The target is a DUF3800 domain-containing protein from Actinomycetes: MSTLSIFVDESGDFGDSADGYYVLAFVVHEQHHPLDPHLQTLDRQLREIGLEGHAVHSGAAIRGEAEYRYMAWEQRKGAFTRMHAFVRRAPILYYSLTLKRRDHPQRFSLEGAIARGIGTFLQDRTEYFRAFDEVVVYYDNGQAEITRILNTVMNAYFLQVEFRRMQPADYRLFQAADLACTLELLRAKDEDGVLTRSDLFFFESARKLRKDYVKPFDSKRLA
The binder is a 63-residue minibinder, and the starting design reads: MSRKEKYIKRLKKHKKRFSYLIEMFDSFDDLDPEDLEFFDFLFRILLERFERFIEEWRRERNR

Backbone model:
């Protein structure tokens, strides 16, 4: 019996904003692949920098928000970098959809584009996805549109699928999906020349962002 | 669980899957060719699964 876990996170929203991007990321883990050594390494590395039990929130770390507003840049970057290393070394892969809000035709709904993107992602990898007996989807139900899309597409595609709602603090792989969303958003912003002052401060430069974080993540992308 | 109860549970699962897909289809105002291909793909999968269920039911009923 083989089980696939899929962790979903998003960046952006379905509001009236015409600016920016919508990103949806999927982190996949085949449950029989050992994850515990990698989890223990991440937990130890975070403990070594004073962040025992810390749930990594990648966007907040960059912007110095929420729990990060009282942390020095070095500690925030340390958390981000250790999460990045975890994703690169763990037996997980990711996929993402990135949509630019400004590129949508008037007749083109964002929700429809996302649903089709998920459908294409699954269809192109049918031999991979159909090999699993069970699929578990983790999404925190942060956006009703995504909950509806996932329920529709995943239930139609997978014979056995279960949906679980988890907070980022409860699962390291959800934090991996958050990181994937964050990096793909940064990639899109960098390509368009619209990295913020906070982005450039956190990563020191667009060149370091690309070289040390964005490009190394490419090896984890599902083919 | 009785045989009838098992079949009703499976029927309700198929009904739920079709209902979700129909609700999404209904929510699209305009359907371009890519939209139609997407729904065709998913509806075909659901139909194939329902046909297999009915075939299993038919074989078990004949015992």
């Amino acid at each position: 019996m083989s089980t696939l876990s899929i962790f979903v996170d998003e960046s952006g929203d379905f509001g009236d904003s015409a600016d920016g991007y919508y990103v949806l990321a999927f982190v996949v883990h085949e449950q029989h692949h050992p994850l515990d050594p990698h989890l223990q390494t991440l937990d130890r590395q975070l403990r070594e920098i004073g962040l025992e039990g810390h749930a990594v929130h990648s966007g907040a770390a960059i912007r110095g928000e929420a729990e990060y507003r009282y942390m020095a840049w070095e500690q925030r970057k340390g958390a981000f970098t250790r999460m990045h290393a975890f994703v690169r070394r763990a037996p997980i892969l990711y996929y993402s959809l990135t949509l630019k809000r400004r590129d949508h035709p008037q007749r083109f709904s964002l929700e429809g584009a996302i649903a089709r993107g998920i459908g294409t992602f699954l269809q192109d990898r049918t031999e991979y996805f159909r090999a699993f007996d069970e699929v578990v989807v983790y999404y925190d139900n942060g956006q009703a549109e995504i909950t509806r899309i996932l329920n529709t597409v995943m239930n139609a595609y997978f014979l056995q699928v279960e949906f679980r709602r988890m907070q980022p603090a409860d699962y390291r792989l959800f934090q991996a999906a958050d990181l994937a969303c964050t990096l793909e958003l940064l990639r899109a912003k960098d390509e368009d020349g619209v990295l913020t002052r906070s982005d450039l401060f956190f990563f020191e430069s667009a060149r370091k962002l690309r070289k040390d974080y964005v490009k190394p993540f490419d090896s984890k992308r599902l083919a | 669980m009785s045989r009838k109860e098992k079949y009703i549970k499976r029927l309700k699962k198929h009904k739920k899957r079709f209902s979700y897909l129909i609700e999404m289809f209904d929510s699209f105002d305009d359907l371009d060719p890519e939209d139609l291909e997407f729904f065709d793909f998913l509806f075909r999968i659901l139909l194939e699964r329902f046909e297999r269920f009915i075939e299993e039911w038919r074989r078990e009923r004949n015992r």
The structures and effects on binding described here are a prediction model's estimates, plausible perhaps, but not measurements.

The first trial makes the edit Asp35 to Thr, on the binder's second helix, and it is predicted to be advantageous. In the starting design, Asp35 forms a salt bridge with the target's Arg116, as does the neighboring binder residue Glu34. Thr35 replaces its own salt bridge with a hydrogen bond to Arg116, and the Glu34 salt bridge is lost as well. The listed contacts therefore do not explain the gain: charge pairing decreases while the predicted binding improves. Thr35 is carried forward into the parent sequence.

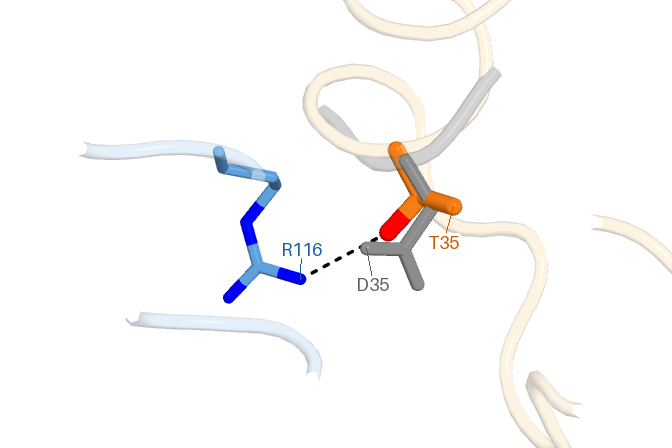
Close-up of Asp35 to Thr, with the old side chain in gray, the new one in orange and the target's Arg116 in blue. Here and below, any dashes link polar atoms that lie close in one sampled model; the text goes by what most predictions agree on, which may be fewer bonds.

The next trial makes the edit Phe38 to Leu, also on the second helix. It is predicted to be severely damaging, and the parent sequence is unchanged. Phe38 lies against the target's Ala115, Arg116, Gly119 and Val153. With leucine there, the model no longer settles on a dependable bound arrangement. Leucine is also nonpolar, but it is smaller and lacks the aromatic ring, so it probably fills this site less well.

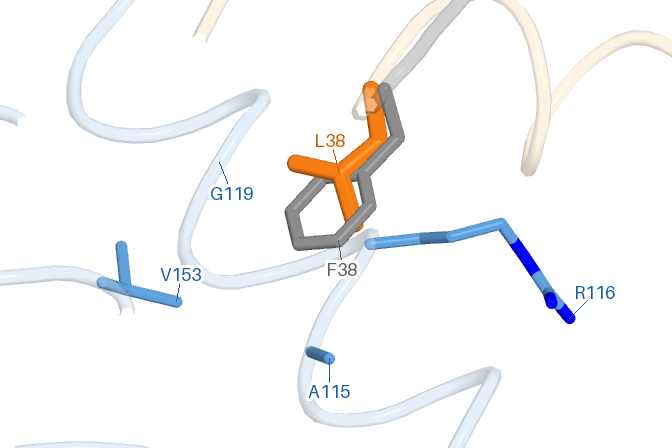
Close-up of Phe38 to Leu, with the target's Ala115, Arg116, Gly119 and Val153.

Arg49 to Lys is predicted to be severely damaging too, and the parent sequence stands. Arg49, further along the second helix, hydrogen-bonds to the target's backbone at Asn155, Ala156, Tyr157 and Phe158, and its side chain rests on Phe158 and Leu159. The lysine variant yields no reliable pose. Both side chains are positively charged, so charge alone does not seem to be enough; lysine's single amine likely cannot replace the several hydrogen bonds that arginine makes.

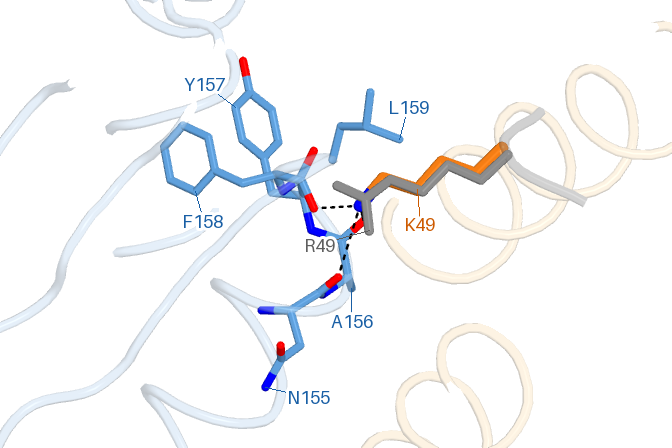
Close-up of Arg49 to Lys, with the target's Asn155, Ala156, Tyr157, Phe158 and Leu159.

The following trial returns to position 38 with the edit Phe38 to Gln. This is again predicted to be strongly damaging, and Phe38 stays in the parent sequence. The phenylalanine contacts are those already described, with the target's Ala115, Arg116, Gly119 and Val153, and once more the replacement leaves the model without a trustworthy pose. Glutamine is polar and has no ring, which presumably suits this largely nonpolar contact poorly.

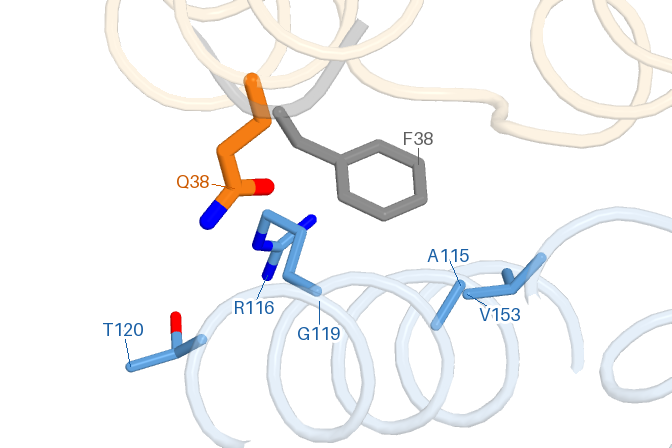
Close-up of Phe38 to Gln, the variant laid onto the earlier design's pose, with the target's Ala115, Arg116, Gly119, Thr120 and Val153.

In the trial of Leu46 to Phe, the edit is predicted to be highly damaging, so it is not kept. Leu46 is on the second helix and makes nonpolar contact with the target's Ala156. The phenylalanine variant has no pose the model can support. The new side chain is still nonpolar but considerably larger, and a plausible inference is that there is too little room for it beside Ala156.

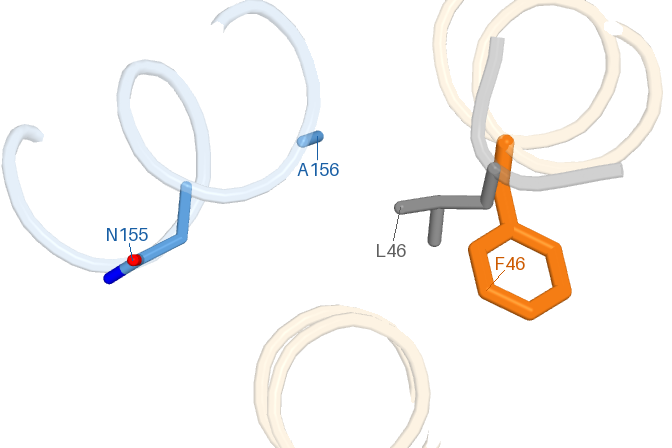
Close-up of Leu46 to Phe, with the target's Asn155 and Ala156.

Arg17 to His moves attention to the binder's first helix. The edit is predicted to be severely damaging, and the parent sequence keeps Arg17. In the parent, this arginine sits against the target's Asn155. The histidine variant gives no well-defined bound arrangement, so there are no new contacts to compare, and the old one does not by itself show why histidine should fare so badly.

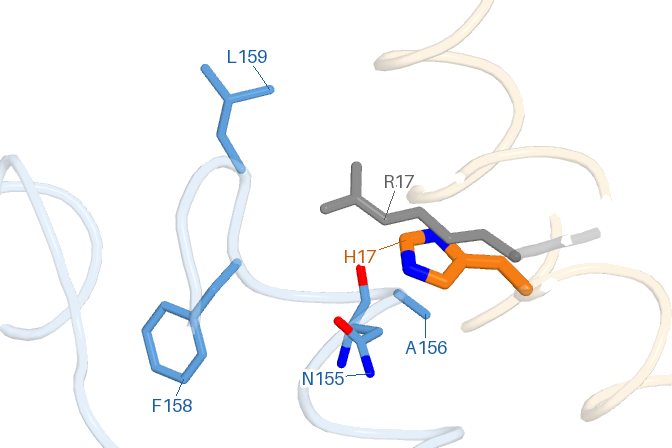
Close-up of Arg17 to His, with the target's Asn155, Ala156, Phe158 and Leu159.

Glu34 to Asp, on the second helix, is predicted to be strongly damaging, and the parent sequence is retained. The result is striking because the edit preserves the negative charge and shortens the side chain only slightly. Both Glu34 and Asp34 make no more than marginal contact with the target's Arg116. Elsewhere, the binder's Tyr20 gains contact with the target's Asn155, while the binder's Arg49 comes close to the target's Arg130, a pairing of like charges. That proximity may be unfavorable, but it hardly accounts for so large an effect.

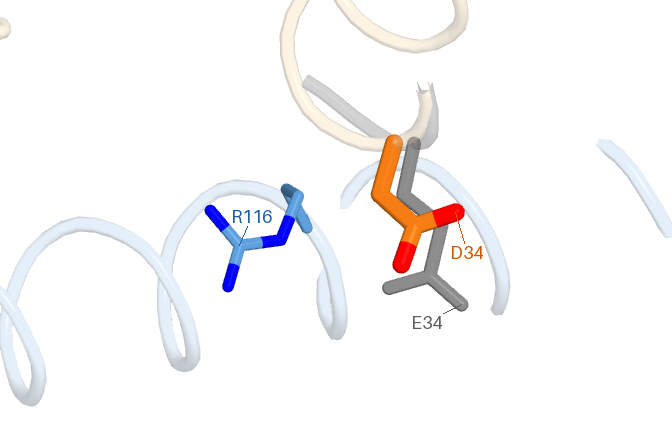
Close-up of Glu34 to Asp, with the target's Arg116.

Ile45 to Arg, on the same helix, is predicted to be advantageous. Ile45 rests on the target's Tyr157. Arg45 keeps that contact and adds hydrogen bonds to the target's backbone at Ala156 and Tyr157, which may underlie the improvement. Other binder residues change as well: Lys13 gains a hydrogen bond to Gln160, and Tyr20 gains contact with Asn151 and a hydrogen bond from its own backbone to Thr152. In exchange, Met24 loses contact with Ala115, Phe41 with Gln123, and Leu42 with Val153. Arg45 joins Thr35 in the parent sequence.

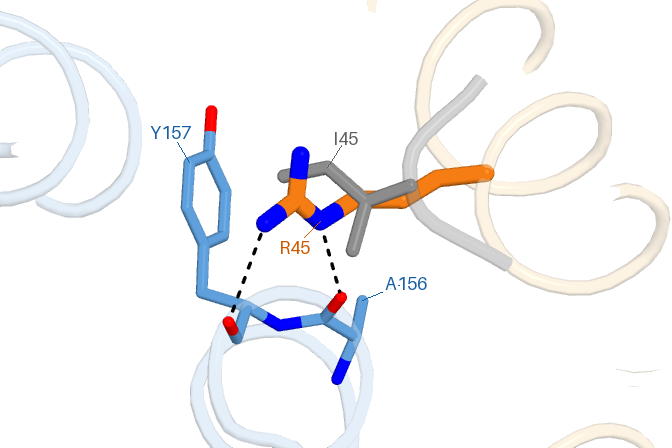
Close-up of Ile45 to Arg, with the target's Ala156 and Tyr157.

The trial of Arg45 to Glu reverses the charge at that position. It is predicted to be damaging, and Arg45 remains. Glu45 has no lasting contact with the target, so the hydrogen bonds to the backbone of Ala156 and Tyr157 disappear, along with the packing against Tyr157. The binder's Phe41 also leaves Tyr157 for Gln123, and its Arg49 comes near the like-charged Arg130 of the target. The loss of arginine's hydrogen bonds is the likeliest reason for the decline.

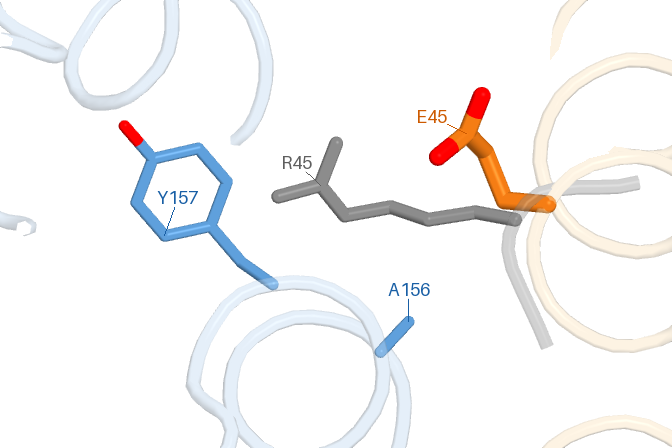
Close-up of Arg45 to Glu, with the target's Ala156 and Tyr157.

Met24 to Gln, on the first helix, is predicted to be severely damaging and leaves the parent sequence as it was. Met24 lies against the target's Arg148, Ile149 and Thr152. Gln24 still touches Ile149 and Thr152 and even gains a hydrogen bond to the backbone of Ile149, but contact with Arg148 is gone. The binder's Ser27 loses both its hydrogen bond and its packing with Arg148, and Tyr20 loses contact with Thr152, while Leu42 gains contact with Ala156. A polar side chain probably suits this site less well than methionine, and one added hydrogen bond does not compensate.

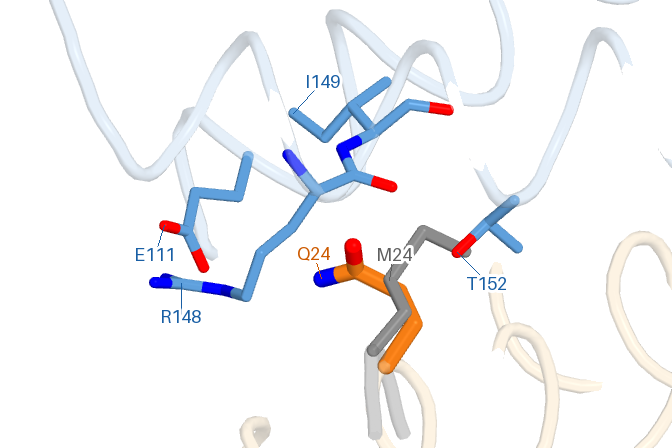
Close-up of Met24 to Gln, with the target's Glu111, Arg148, Ile149 and Thr152.

Arg17 to Asn is predicted to be advantageous. In the current parent, Arg17 touches the target's Asn155 and hydrogen-bonds to the backbone of Leu159. Asn17 keeps only the contact with Asn155, and the binder's Lys13 loses its hydrogen bond to Gln160. The variant therefore scores better in prediction with fewer listed contacts, and those contacts do not say why. Asn17 enters the parent sequence beside Thr35 and Arg45.

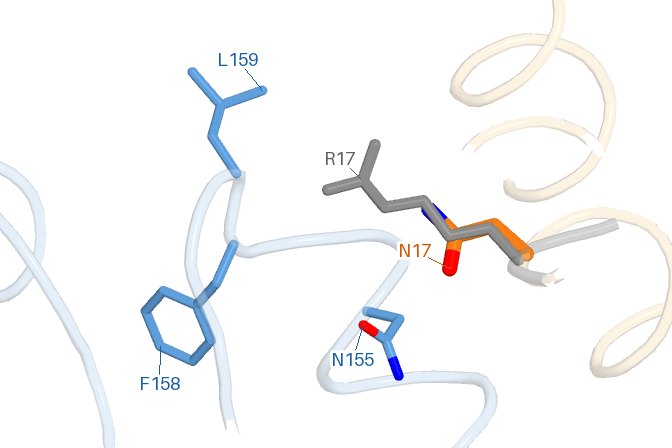
Close-up of Arg17 to Asn, with the target's Asn155, Phe158 and Leu159.

Leu36 to Val, on the second helix, is predicted to be strongly damaging, and the parent sequence does not change. Neither side chain has a lasting contact with the target, so any effect must be indirect. Two contacts made by other binder residues vanish: the hydrogen bond from Ser27 to Arg148, and the packing of Asp30 on Phe108. Valine is smaller than leucine, and the edit may weaken packing within the binder itself, though the target contacts cannot confirm this.

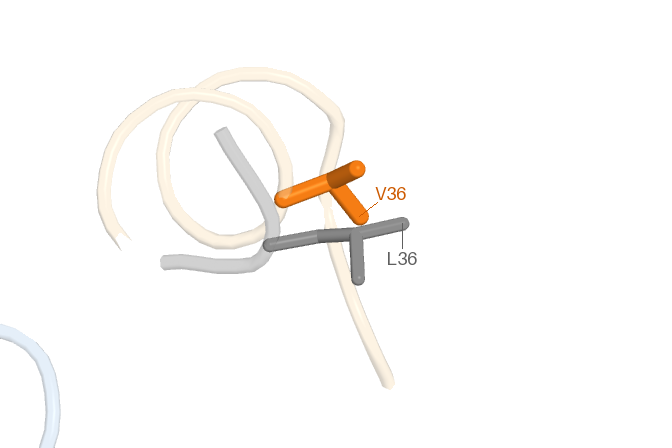
Close-up of Leu36 to Val, where no target residue is close enough to be drawn.

Lys13 to Glu, on the first helix, is predicted to be damaging, so Lys13 stays. Lys13 only grazes the target's Leu159, and Glu13 has no steady contact at all. The binder's Arg45 also loses its hydrogen bond to the backbone of Tyr157. The edit replaces a positive charge with a negative one, which may disturb the surroundings, but so slight a direct contact explains little.

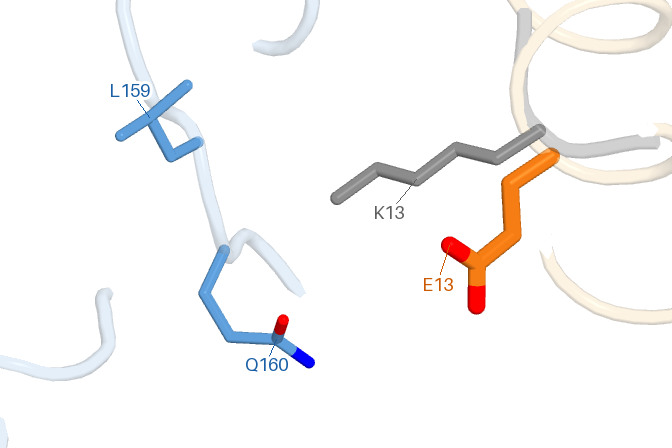
Close-up of Lys13 to Glu, with the target's Leu159 and Gln160.

Asp30 to Lys changes the loop between the helices, and it is predicted to be severely damaging; the parent sequence is kept. Both Asp30 and Lys30 pack against the target's Phe108, yet the binder as a whole shifts. Tyr20 gains a hydrogen bond to Glu111 and contact with Arg148 and Ile149, but loses Asn151 and its backbone hydrogen bond to Thr152. Asn17 loses Asn155. The reversal of charge may drive the shift, since the direct contact is preserved.

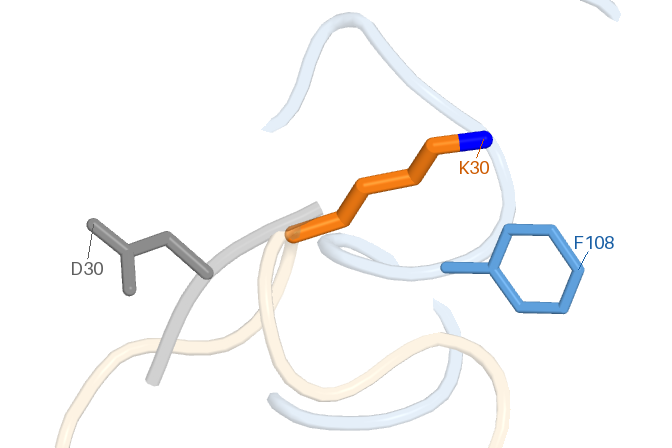
Close-up of Asp30 to Lys, the old binder laid onto the new pose, with the target's Phe108.

Asn17 to Leu is predicted to be strongly damaging, and Asn17 remains. Leu17 touches the target's Asn151 as well as Asn155, so its own contacts increase. Around it, Tyr20 loses its packing on Thr152 and Asn155 and its backbone hydrogen bond to Thr152, while gaining contact with Arg148. Glu23 also reaches Arg148, and Ser27 hydrogen-bonds to Glu111. A nonpolar side chain beside two polar asparagines is probably a poor match.

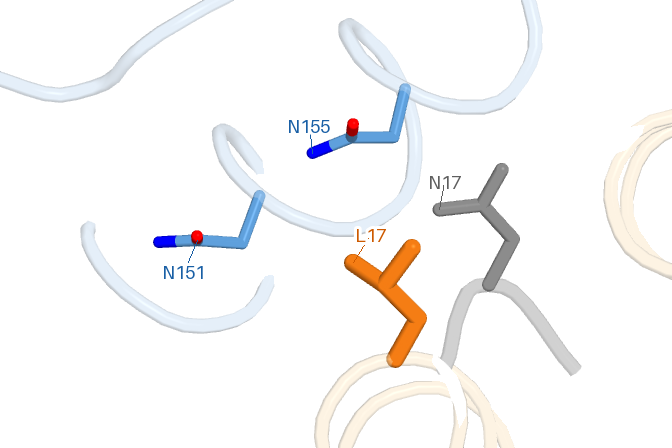
Close-up of Asn17 to Leu, with the target's Asn151 and Asn155.

The best design overall is the parent sequence carrying Asn17, Thr35 and Arg45, predicted to be a large improvement on the starting design: MSRKEKYIKRLKKHKKNFSYLIEMFDSFDDLDPETLEFFDFLFRRLLERFERFIEEWRRERNR

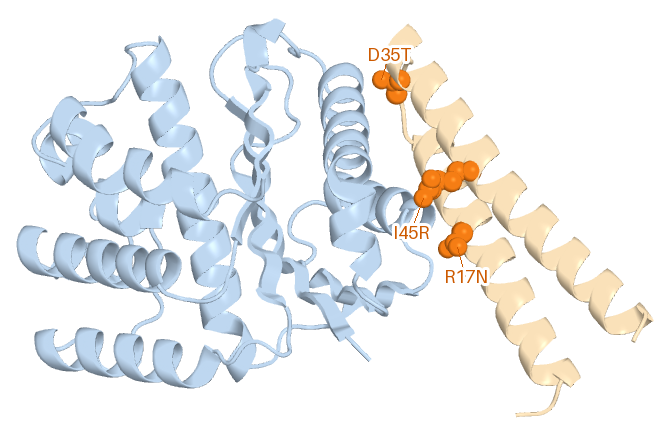
The whole final complex, with the target in pale blue, the binder in pale orange and the side chains that differ from the start as orange spheres.

Taken together, the predictions favor a binder that presents nonpolar side chains to the target's helices and hydrogen-bonding ones to the stretch from Asn155 to Leu159. Position 38 favors phenylalanine against Ala115, Arg116, Gly119 and Val153; neither leucine nor glutamine replaces it. Position 24 favors methionine over glutamine near Ile149 and Thr152, and position 46 favors leucine over the larger phenylalanine beside Ala156. Arginine is preferred at 49, where lysine fails, and at 45, where it outperforms both isoleucine and glutamate; both arginines hydrogen-bond to the target's backbone. Near Arg116, threonine at 35 and glutamate at 34 are favored over aspartate, for reasons the contacts leave open. At 17, asparagine does better than arginine or leucine, and histidine fails in place of arginine. Charge reversals at 13, 30 and 45 are best avoided, as is trimming Leu36, which matters in prediction without touching the target.